# Nanobody mutations at the surface of a Fodinibius DUF5666 protein

The target was a DUF5666 domain-containing protein from Fodinibius, and the sequence used may represent one domain of it.

Target sequence: MGRITKLLFVLLIAVTITQCNNINSTPDTDLHFEGEVTYMELEGGFWAVQTDEETYEPTNLPSEFQKDGLEVTVSANIEENMGSIRMVGPIIRIVDIAKR

Starting nanobody (VHH) sequence: QVQLQESGGGLVQAGGSLRLSCAASGNISKPPPMGWYRQAPGKERELVASIYRLGRTNYADSVKGRFTISRDNAKNTVYLQMNSLKPEDTAVYYCAALQFSPSGPRVRSRDLEEYWGQGTQVTVSS

The two are predicted to dock like this:
């Protein structure tokens, strides 16, 4: 086993560690779900994203997704420090949203 | 139709505790989002605490760590445990619920209706 062979082995290990560090592309958010964008006419109107089990009130629904009935996939965090005059469901901040 | 009945209000010394109850009756097919609002004289009504369909809770900053909302689904009753009460907590407390329309419970529906209790007075003396 020459010194060159040991150096290549160390380089191979370092490359594999770097590749493992590049596997964090999926957001680590509180919520991942499929739902439907719904305009709710309660109390002056607001946008919600509904699932079969919950209704979420996003603080940052992008304008291109503001279409009643739009089916979406969402990654979001729960906003525990934001007050709302409505109690329809948890307030969320969208991290990623896409049409389905 | 849903009816909400509050109880448990009253007069209490600062630092004391009260437990409010809100019993929901009527056509309830799933646990609705429910919560407590309060309104002090000359102030706007504010959300104090809420509990959502999956049991997640939310609290106003002014009550975090002192108030706890909970629900007994078998009784359709929501509770607000109020500890370490302050004179600033003096208000009329209202129970509220959001319910889907009578044509059937649909989780993905804009047919939500608001229901309110008549309010219960909480007075915290110094």
């Amino acid at each position: 086993m020459g010194r060159i062979t040991k150096l290549l082995f160390v380089l191979l290990i370092a490359v594999t560690i770097t590749q493992c560090n590049n596997i964090n592309s999926t957001p680590d958010t509180d919520l991942h779900f499929e739902g439907e964008v719904t305009y709710m006419e309660l109390e002056g109107g607001f946008w919600a994203v509904q699932t079969d089990e919950e209704t979420y009130e996003p603080t940052n629904l992008p304008s291109e997704f503001q279409k009643d009935g739009l089916e979406v996939t969402v990654s979001a965090n729960i906003e525990e420090n934001m007050g709302s005059i409505r109690m329809v469901g948890p307030i969320i901040r969208i991290v990623d949203i896409a049409k389905r | 139709q849903v009816q909400l009945q509050e109880s448990g209000g009253g007069l209490v010394q600062a630092g004391g505790s009260l437990r409010l109850s809100c019993a929901a009756s009527g056509n309830i097919s799933k646990p609705p989002p429910m919560g407590w609002y309060r309104q002090a004289p000359g102030k706007e009504r504010e959300l104090v605490a809420s509990i959502y369909r999956l049991g997640r809770t939310n609290y106003a900053d002014s009550v975090k760590g002192r108030f706890t909302i909970s629900r007994d689904n078998a009784k359709n009753t929501v509770y607000l445990q109020m500890n370490s009460l302050k004179p600033e907590d003096t208000a009329v407390y209202y129970c509220a619920a959001l319910q889907f329309s009578p044509s059937g419970p649909r989780v993905r529906s804009r047919d939500l209706e608001e229901y309110w209790g008549q309010g219960t007075q909480v007075t915290v003396s110094s």

The site combined nonpolar target residues (Leu42, Ile78 and the loop from Met87 to Pro90) with acidic ones (Glu43, Glu53 and Glu54). All structures and binding effects reported here were computed, not measured.

Each mutant was compared with its parent, the best design at that point. Numbering is sequential along each chain and follows no antibody scheme. Spelled-out residues belong to the binder, and three-letter names to the target.

## CDR3 and the Leu42 surface

The first mutant combined serine 50 to tyrosine, phenylalanine 100 to tyrosine, arginine 108 to aspartate and leucine 112 to isoleucine. Serine 50 had rested on Met87 and leucine 112 on Leu42, while the other two grazed Gln50, the arginine also brushing Glu36. When these mutations were introduced, predicted binding weakened greatly, and no reliable pose emerged. Crowding at Met87 or an aspartate near Glu36 may have contributed.

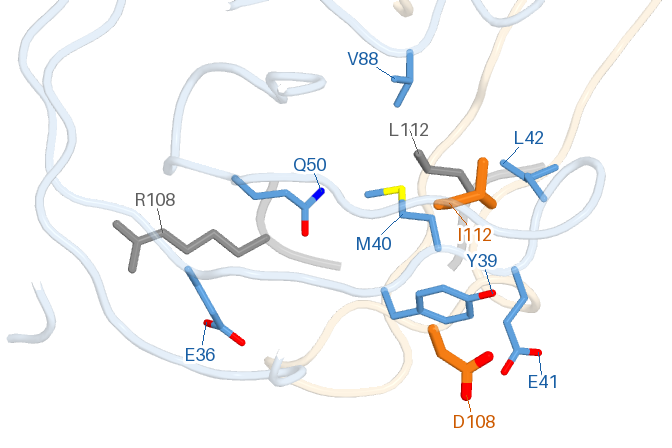
Arginine 108 to aspartate and leucine 112 to isoleucine, overlaid on the parent's pose near Glu36, Leu42 and Gln50, with old side chains gray, new ones orange and target residues blue. These views use one predicted model apiece and draw its polar contacts as dashes; the discussion ignores those that don't recur across predictions.

Glutamate 114 to tyrosine replaced a CDR3 residue that touched Leu42 and lay near the like-charged Glu43. Predicted binding went up, and this mutant became the parent. The tyrosine contacted Leu42, Glu43 and Arg86 and hydrogen-bonded to the Arg86 backbone, probably exchanging a repulsion for a broader contact.

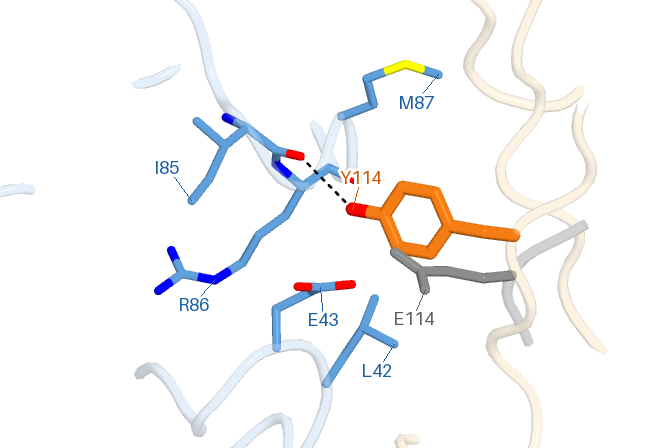
Glutamate 114 to tyrosine, beside Leu42, Glu43 and Arg86.

Tyrosine 59 to lysine altered a CDR2 residue with no lasting target contact. Computed affinity roughly matched the parent's, and the parent was kept. The lysine also stayed clear of the target, which probably explains the tolerance, although tyrosine 114 lost its hydrogen bond.

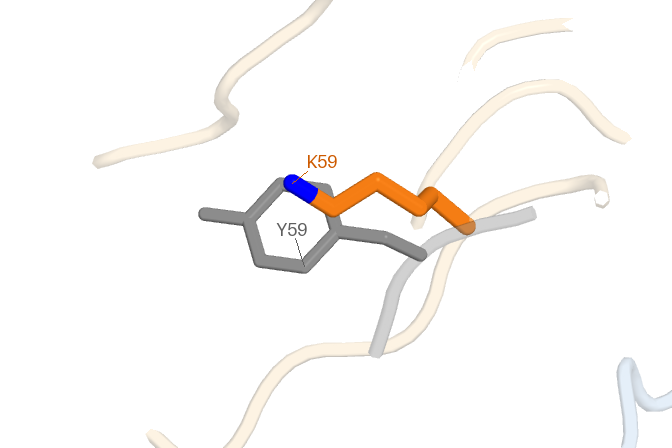
Tyrosine 59 to lysine, with no target residue close enough to draw.

## The CDR2 tip and the CDR3 loop

Leucine 54 to isoleucine and arginine 56 to glycine were combined with valine 107 to tyrosine and arginine 108 to valine. Leucine 54 had contacted Glu53 and Glu54, and arginine 56 Ile78 and Pro90. Valine 107 touched Met40 and hydrogen-bonded through its backbone to Gln50, while arginine 108 grazed Met40. This mutant was expected to bind far less avidly than the parent. Isoleucine touched only Glu54, glycine touched nothing steadily and CDR3 lost its hold on Gln50 and Asp52, suggesting that both loops had loosened.

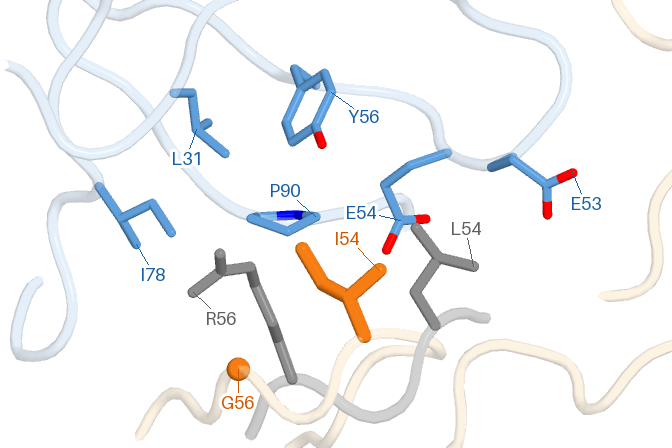
Leucine 54 to isoleucine and arginine 56 to glycine, near Glu53, Glu54, Ile78 and Pro90.

Leucine 54 to isoleucine was also tested with arginine 53 to lysine, proline 105 to leucine and tyrosine 114 to lysine. Arginine 53 had lain against Glu53, proline 105 against Asp52 and tyrosine 114 against Leu42, Glu43 and Arg86. With these mutations, modelled binding weakened. Lysine 114 formed a salt bridge with Glu43, but that apparently did not offset the lost contacts with Leu42 and Asp52 and a looser fit at Glu53 and Glu54.

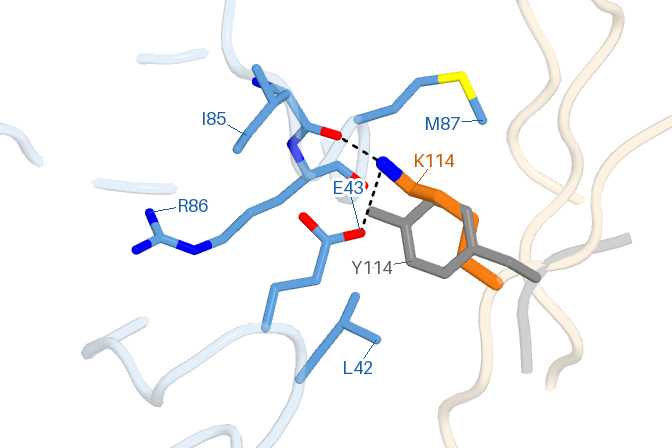
Tyrosine 114 to lysine, beside Leu42, Glu43, Ile85 and Arg86.

Another mutant joined leucine 54 to isoleucine with proline 33 to histidine, arginine 53 to leucine and leucine 112 to phenylalanine. Proline 33, in CDR1, had skimmed Met87 and Val88, while positions 53 and 112 met Glu53 and Leu42, respectively. Predicted binding fell sharply, and the binder could not be placed with confidence. Added bulk or lost positive charge may have been responsible, though no cause was isolated.

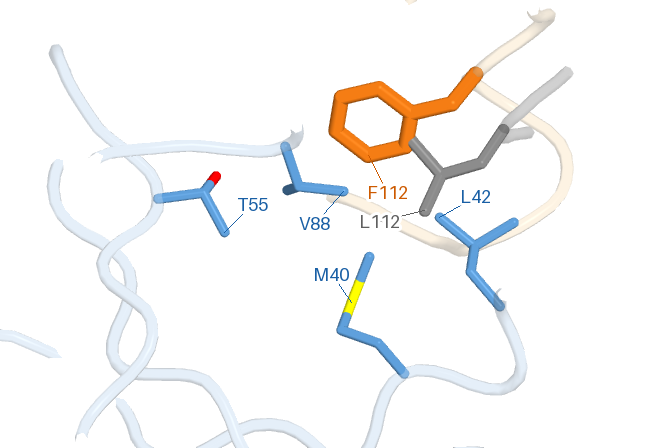
Leucine 112 to phenylalanine, near Met40, Leu42 and Val88.

Valine 107 to proline altered, on its own, the residue touching Met40 and Gln50. Computed affinity stayed level, and the parent was retained. Proline made no steady contact and neighbouring CDR3 contacts also lapsed, so these interactions appeared dispensable in this parent.

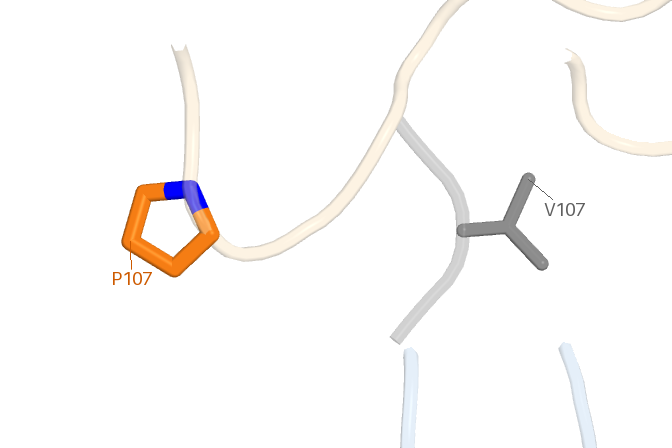
Valine 107 to proline, with the parent overlaid on the mutant's pose and no target residue in range.

Valine 107 to proline was then combined with leucine 54 to serine, serine 103 to glycine and glutamate 113 to lysine. Leucine 54 had lain against Glu53 and Glu54, whereas positions 103 and 113 were free of the target. The mutant was expected to bind more avidly and became the parent. Of the new residues, only serine 54 made steady contact, adding hydrogen bonds to Glu54 and the Glu53 backbone. A small polar residue plausibly suited this acidic loop, but the charge reversal at 113 could also have helped.

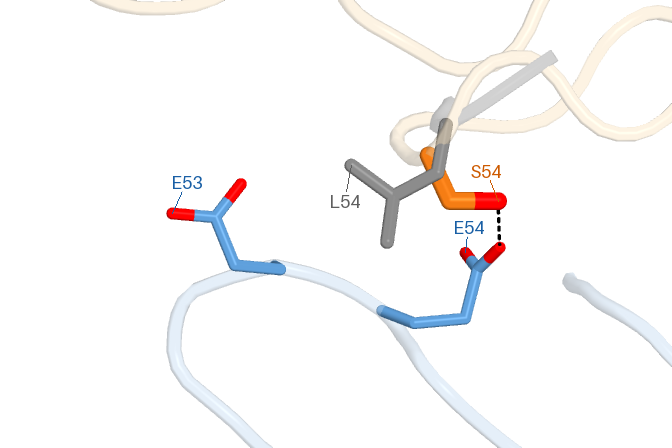
Leucine 54 to serine, beside Glu53 and Glu54.

Serine 101 to glycine, arginine 108 to serine, arginine 110 to serine and leucine 112 to methionine all lay in CDR3. Arginine 108 had by now formed a salt bridge with Glu36 and leucine 112 touched Leu42, while the others had no steady partner. When these mutations were introduced, predicted binding improved, and all were carried forward. Serine 108 gave up the bridge, but methionine reached both Met40 and Leu42, and arginine 106 gained a bridge to Glu71. Either gain could have contributed.

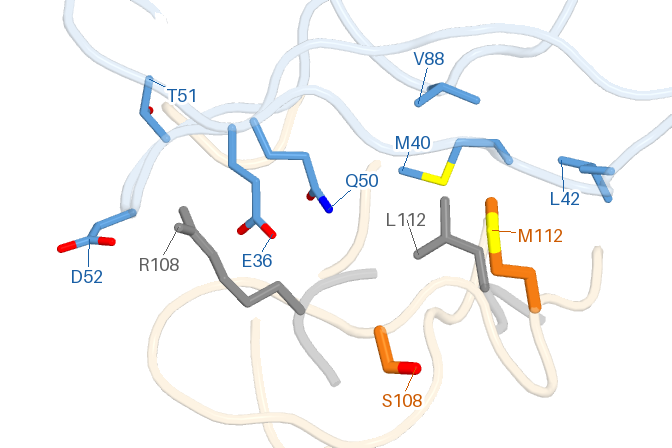
Leucine 112 to methionine and arginine 108 to serine, near Glu36, Met40 and Leu42.

## The CDR2 flank and its neighbours

Serine 54 to glutamate and asparagine 58 to arginine accompanied leucine 98 to threonine and phenylalanine 100 to glutamine. Serine 54 had bonded to Glu53 and Glu54, and asparagine 58 grazed Glu80 and Gly83. Leucine 98 contacted Leu42, Met87 and Val88, and phenylalanine 100 contacted Met40. Predicted binding dropped steeply, leaving no dependable pose. An acid among glutamates and polar groups on a nonpolar surface were both plausible causes.

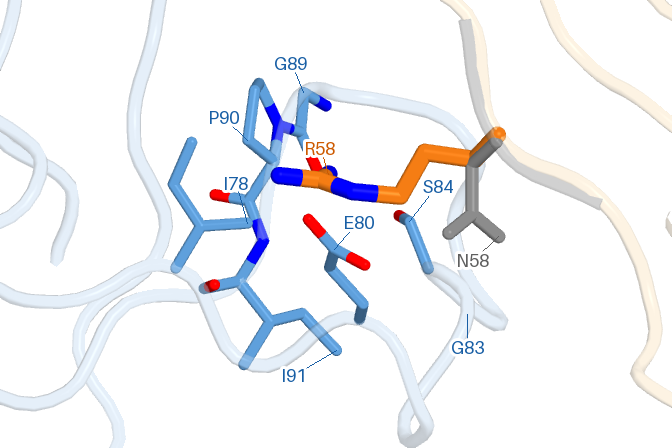
Asparagine 58 to arginine, overlaid on the parent's pose near Glu80, Gly83 and Ser84.

Asparagine 58 to aspartate changed only the residue grazing Glu80 and Gly83. Modelled affinity was about equal to the parent's, and the mutation was not kept. Aspartate brushed Ser84 and Pro90 instead, consistent with a peripheral position.

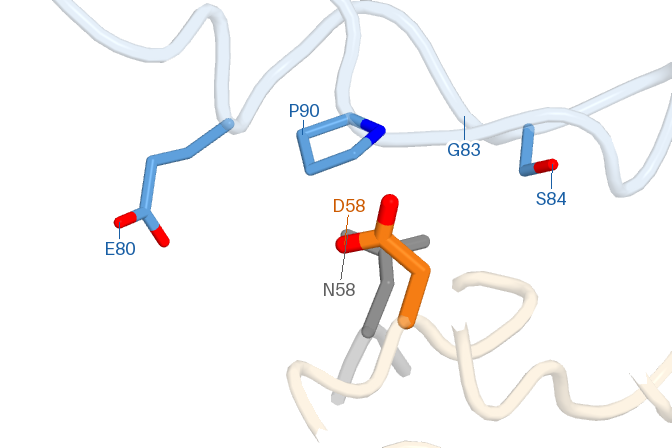
Asparagine 58 to aspartate, near Glu80, Gly83, Ser84 and Pro90.

Arginine 56 to alanine shortened the side chain lying on Ile78 and Pro90. This mutant was expected to bind about as avidly as the parent, which remained in place. Alanine only skimmed Glu54 and Pro90, suggesting that the arginine's contacts added little.

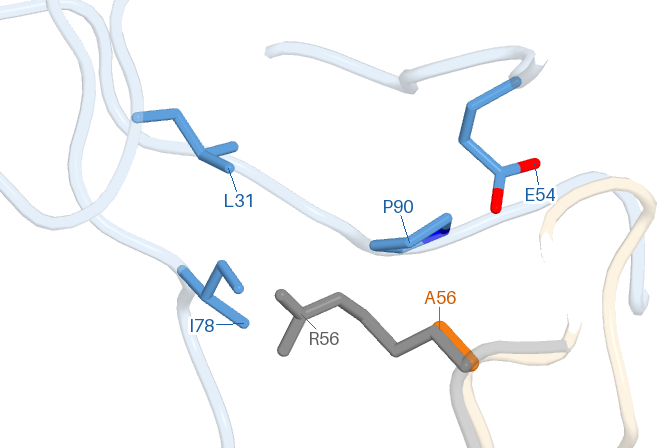
Arginine 56 to alanine, near Glu54, Ile78 and Pro90.

## The acidic surface

Arginine 106 to lysine changed a CDR3 residue that formed salt bridges with Glu36, Asp52 and Glu71 and touched Gln50 and Thr51. With this mutation, predicted binding weakened. Lysine kept only Glu36, probably because its amino group could not span the acids as arginine's broad guanidinium group did.

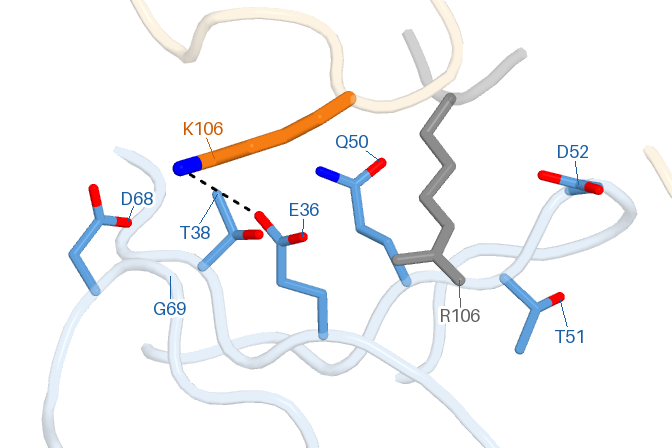
Arginine 106 to lysine, near Glu36, Gln50, Thr51 and Asp52.

Serine 54 to arginine was combined with alanine 96 to arginine, alanine 97 to glycine and proline 105 to lysine. The serine had bonded to Glu53 and Glu54, alanine 96 rested on Met87, and alanine 97 and proline 105 grazed Met87 and Asp52, respectively. Computed binding went down. Arginines 54 and 96 formed salt bridges with Glu53 and Glu43, respectively, but arginine 53 lost hydrogen bonds to Thr51, Glu54 and Thr55, which may have outweighed them.

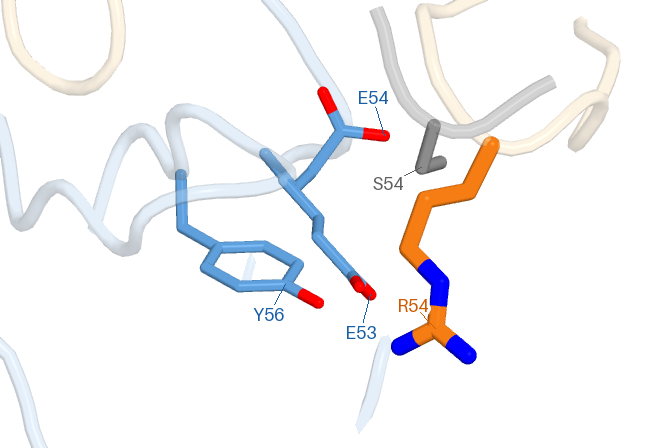
Serine 54 to arginine, beside Glu53, Glu54 and Tyr56.

Arginine 106 to glycine removed the side chain bridging Glu36, Asp52 and Glu71. Predicted affinity decreased relative to the parent. Glycine made no steady contact, and a backbone hydrogen bond between proline 107 and Gln50 disappeared, suggesting that the arginine also held the adjoining loop in place.

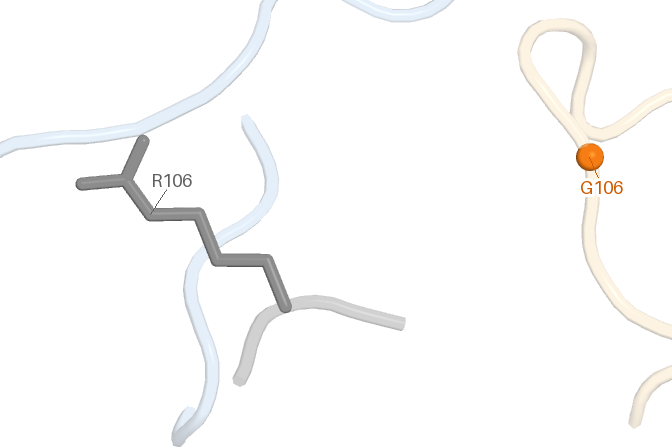
Arginine 106 to glycine, with the parent overlaid on the mutant's pose and no target residue in range.

## The loop from Met87 to Pro90

Glycine 35 to arginine, serine 50 to alanine, arginine 53 to lysine and leucine 98 to asparagine were introduced together. Positions 35 and 50 had grazed Met87, leucine 98 contacted Leu42, Met87 and Val88, and arginine 53 hydrogen-bonded along Thr51 to Thr55. The mutant was expected to bind far less avidly, and its pose was unresolved. Bulky or polar groups beside Met87 were possible causes, as was disruption of the arginine's network.

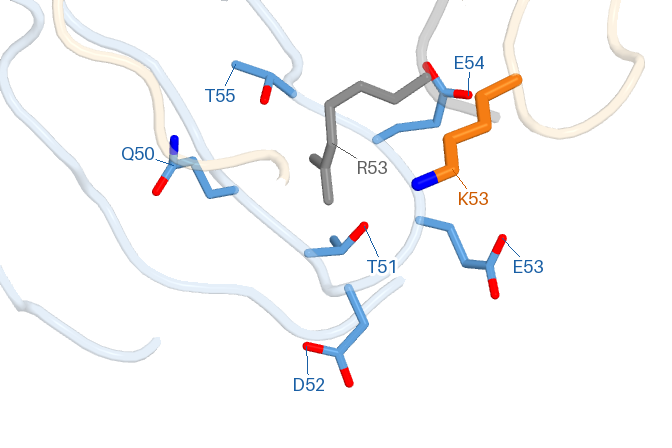
Arginine 53 to lysine, beside the target stretch from Gln50 to Thr55.

Tyrosine 52 to leucine replaced a CDR2 ring lying along Met87, Val88, Gly89 and Pro90. When it was introduced, modelled binding weakened greatly. Leucine missed Val88, and arginine 53 lost contacts with Thr51, Asp52 and Glu53. The tyrosine probably both covered the loop and positioned its neighbour.

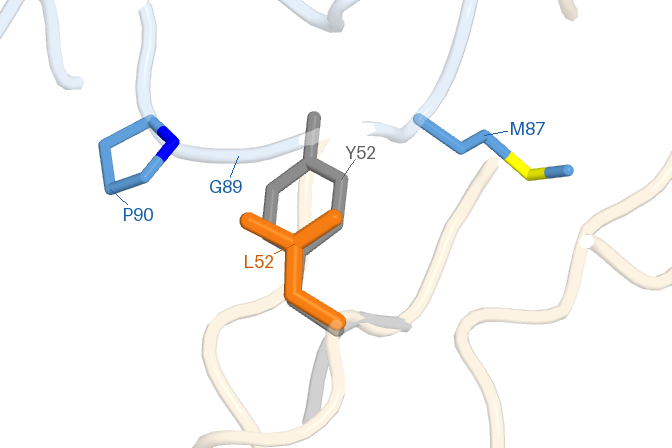
Tyrosine 52 to leucine, with the parent overlaid on the mutant's pose near Met87, Gly89 and Pro90.

Tyrosine 52 to phenylalanine was combined with arginine 56 to lysine, arginine 106 to glutamate and serine 109 to arginine. The old residues had contacted, in order, the Met87 loop, Ile78 and Pro90, the acids around Glu36, and Met40. Predicted binding fell sharply. Phenylalanine preserved the ring contacts, lysine kept Ile78, and arginine 109 bridged Glu36 and Asp68, but glutamate 106 lost hold of the target. That charge reversal likely contributed, although it was not tested alone.

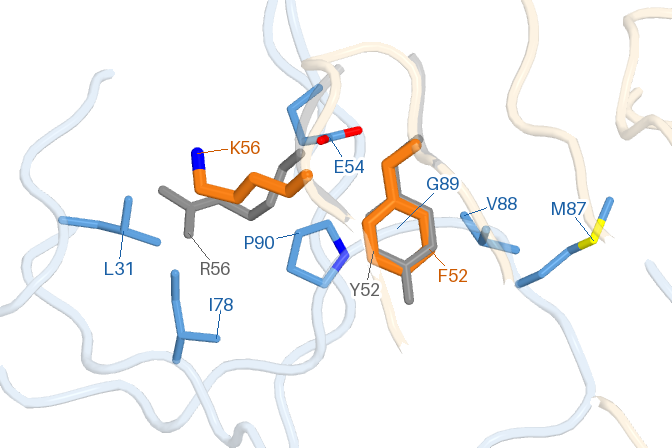
Tyrosine 52 to phenylalanine and arginine 56 to lysine, near Ile78 and Met87 to Pro90.

## The resulting interface

The best design carried serine 54, glycine 101, glycine 103, proline 107, serine 108, serine 110, methionine 112, lysine 113 and tyrosine 114. It was predicted to bind far better than the starting nanobody, with moderate confidence in the modelled interface.

Final sequence: QVQLQESGGGLVQAGGSLRLSCAASGNISKPPPMGWYRQAPGKERELVASIYRSGRTNYADSVKGRFTISRDNAKNTVYLQMNSLKPEDTAVYYCAALQFGPGGPRPSSSDMKYYWGQGTQVTVSS

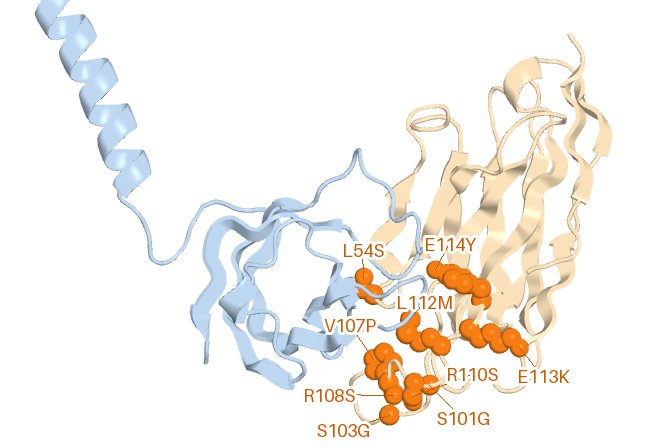
The final complex, with the target pale blue, the binder pale orange and side chains that differ from the start as orange spheres.

Single mutations showed that the predictions favored tyrosine 52 along Met87 to Pro90, arginine 106 among Glu36, Asp52 and Glu71, and tyrosine 114 beside Leu42, Glu43 and Arg86. Combined mutations supported, less directly, arginine 53 and a small polar residue at 54 against Thr51 to Thr55. They also pointed to nonpolar side chains at 98, 100 and 112 over Met40, Leu42, Met87 and Val88. Positions 56, 58, 59 and 107 tolerated the single mutations tried.

The predictions argued against losing the ring at 52, replacing arginine 106 even with lysine, placing acids opposite the target's acids, or crowding Met87. New salt bridges did not ensure better predicted binding when established contacts were lost.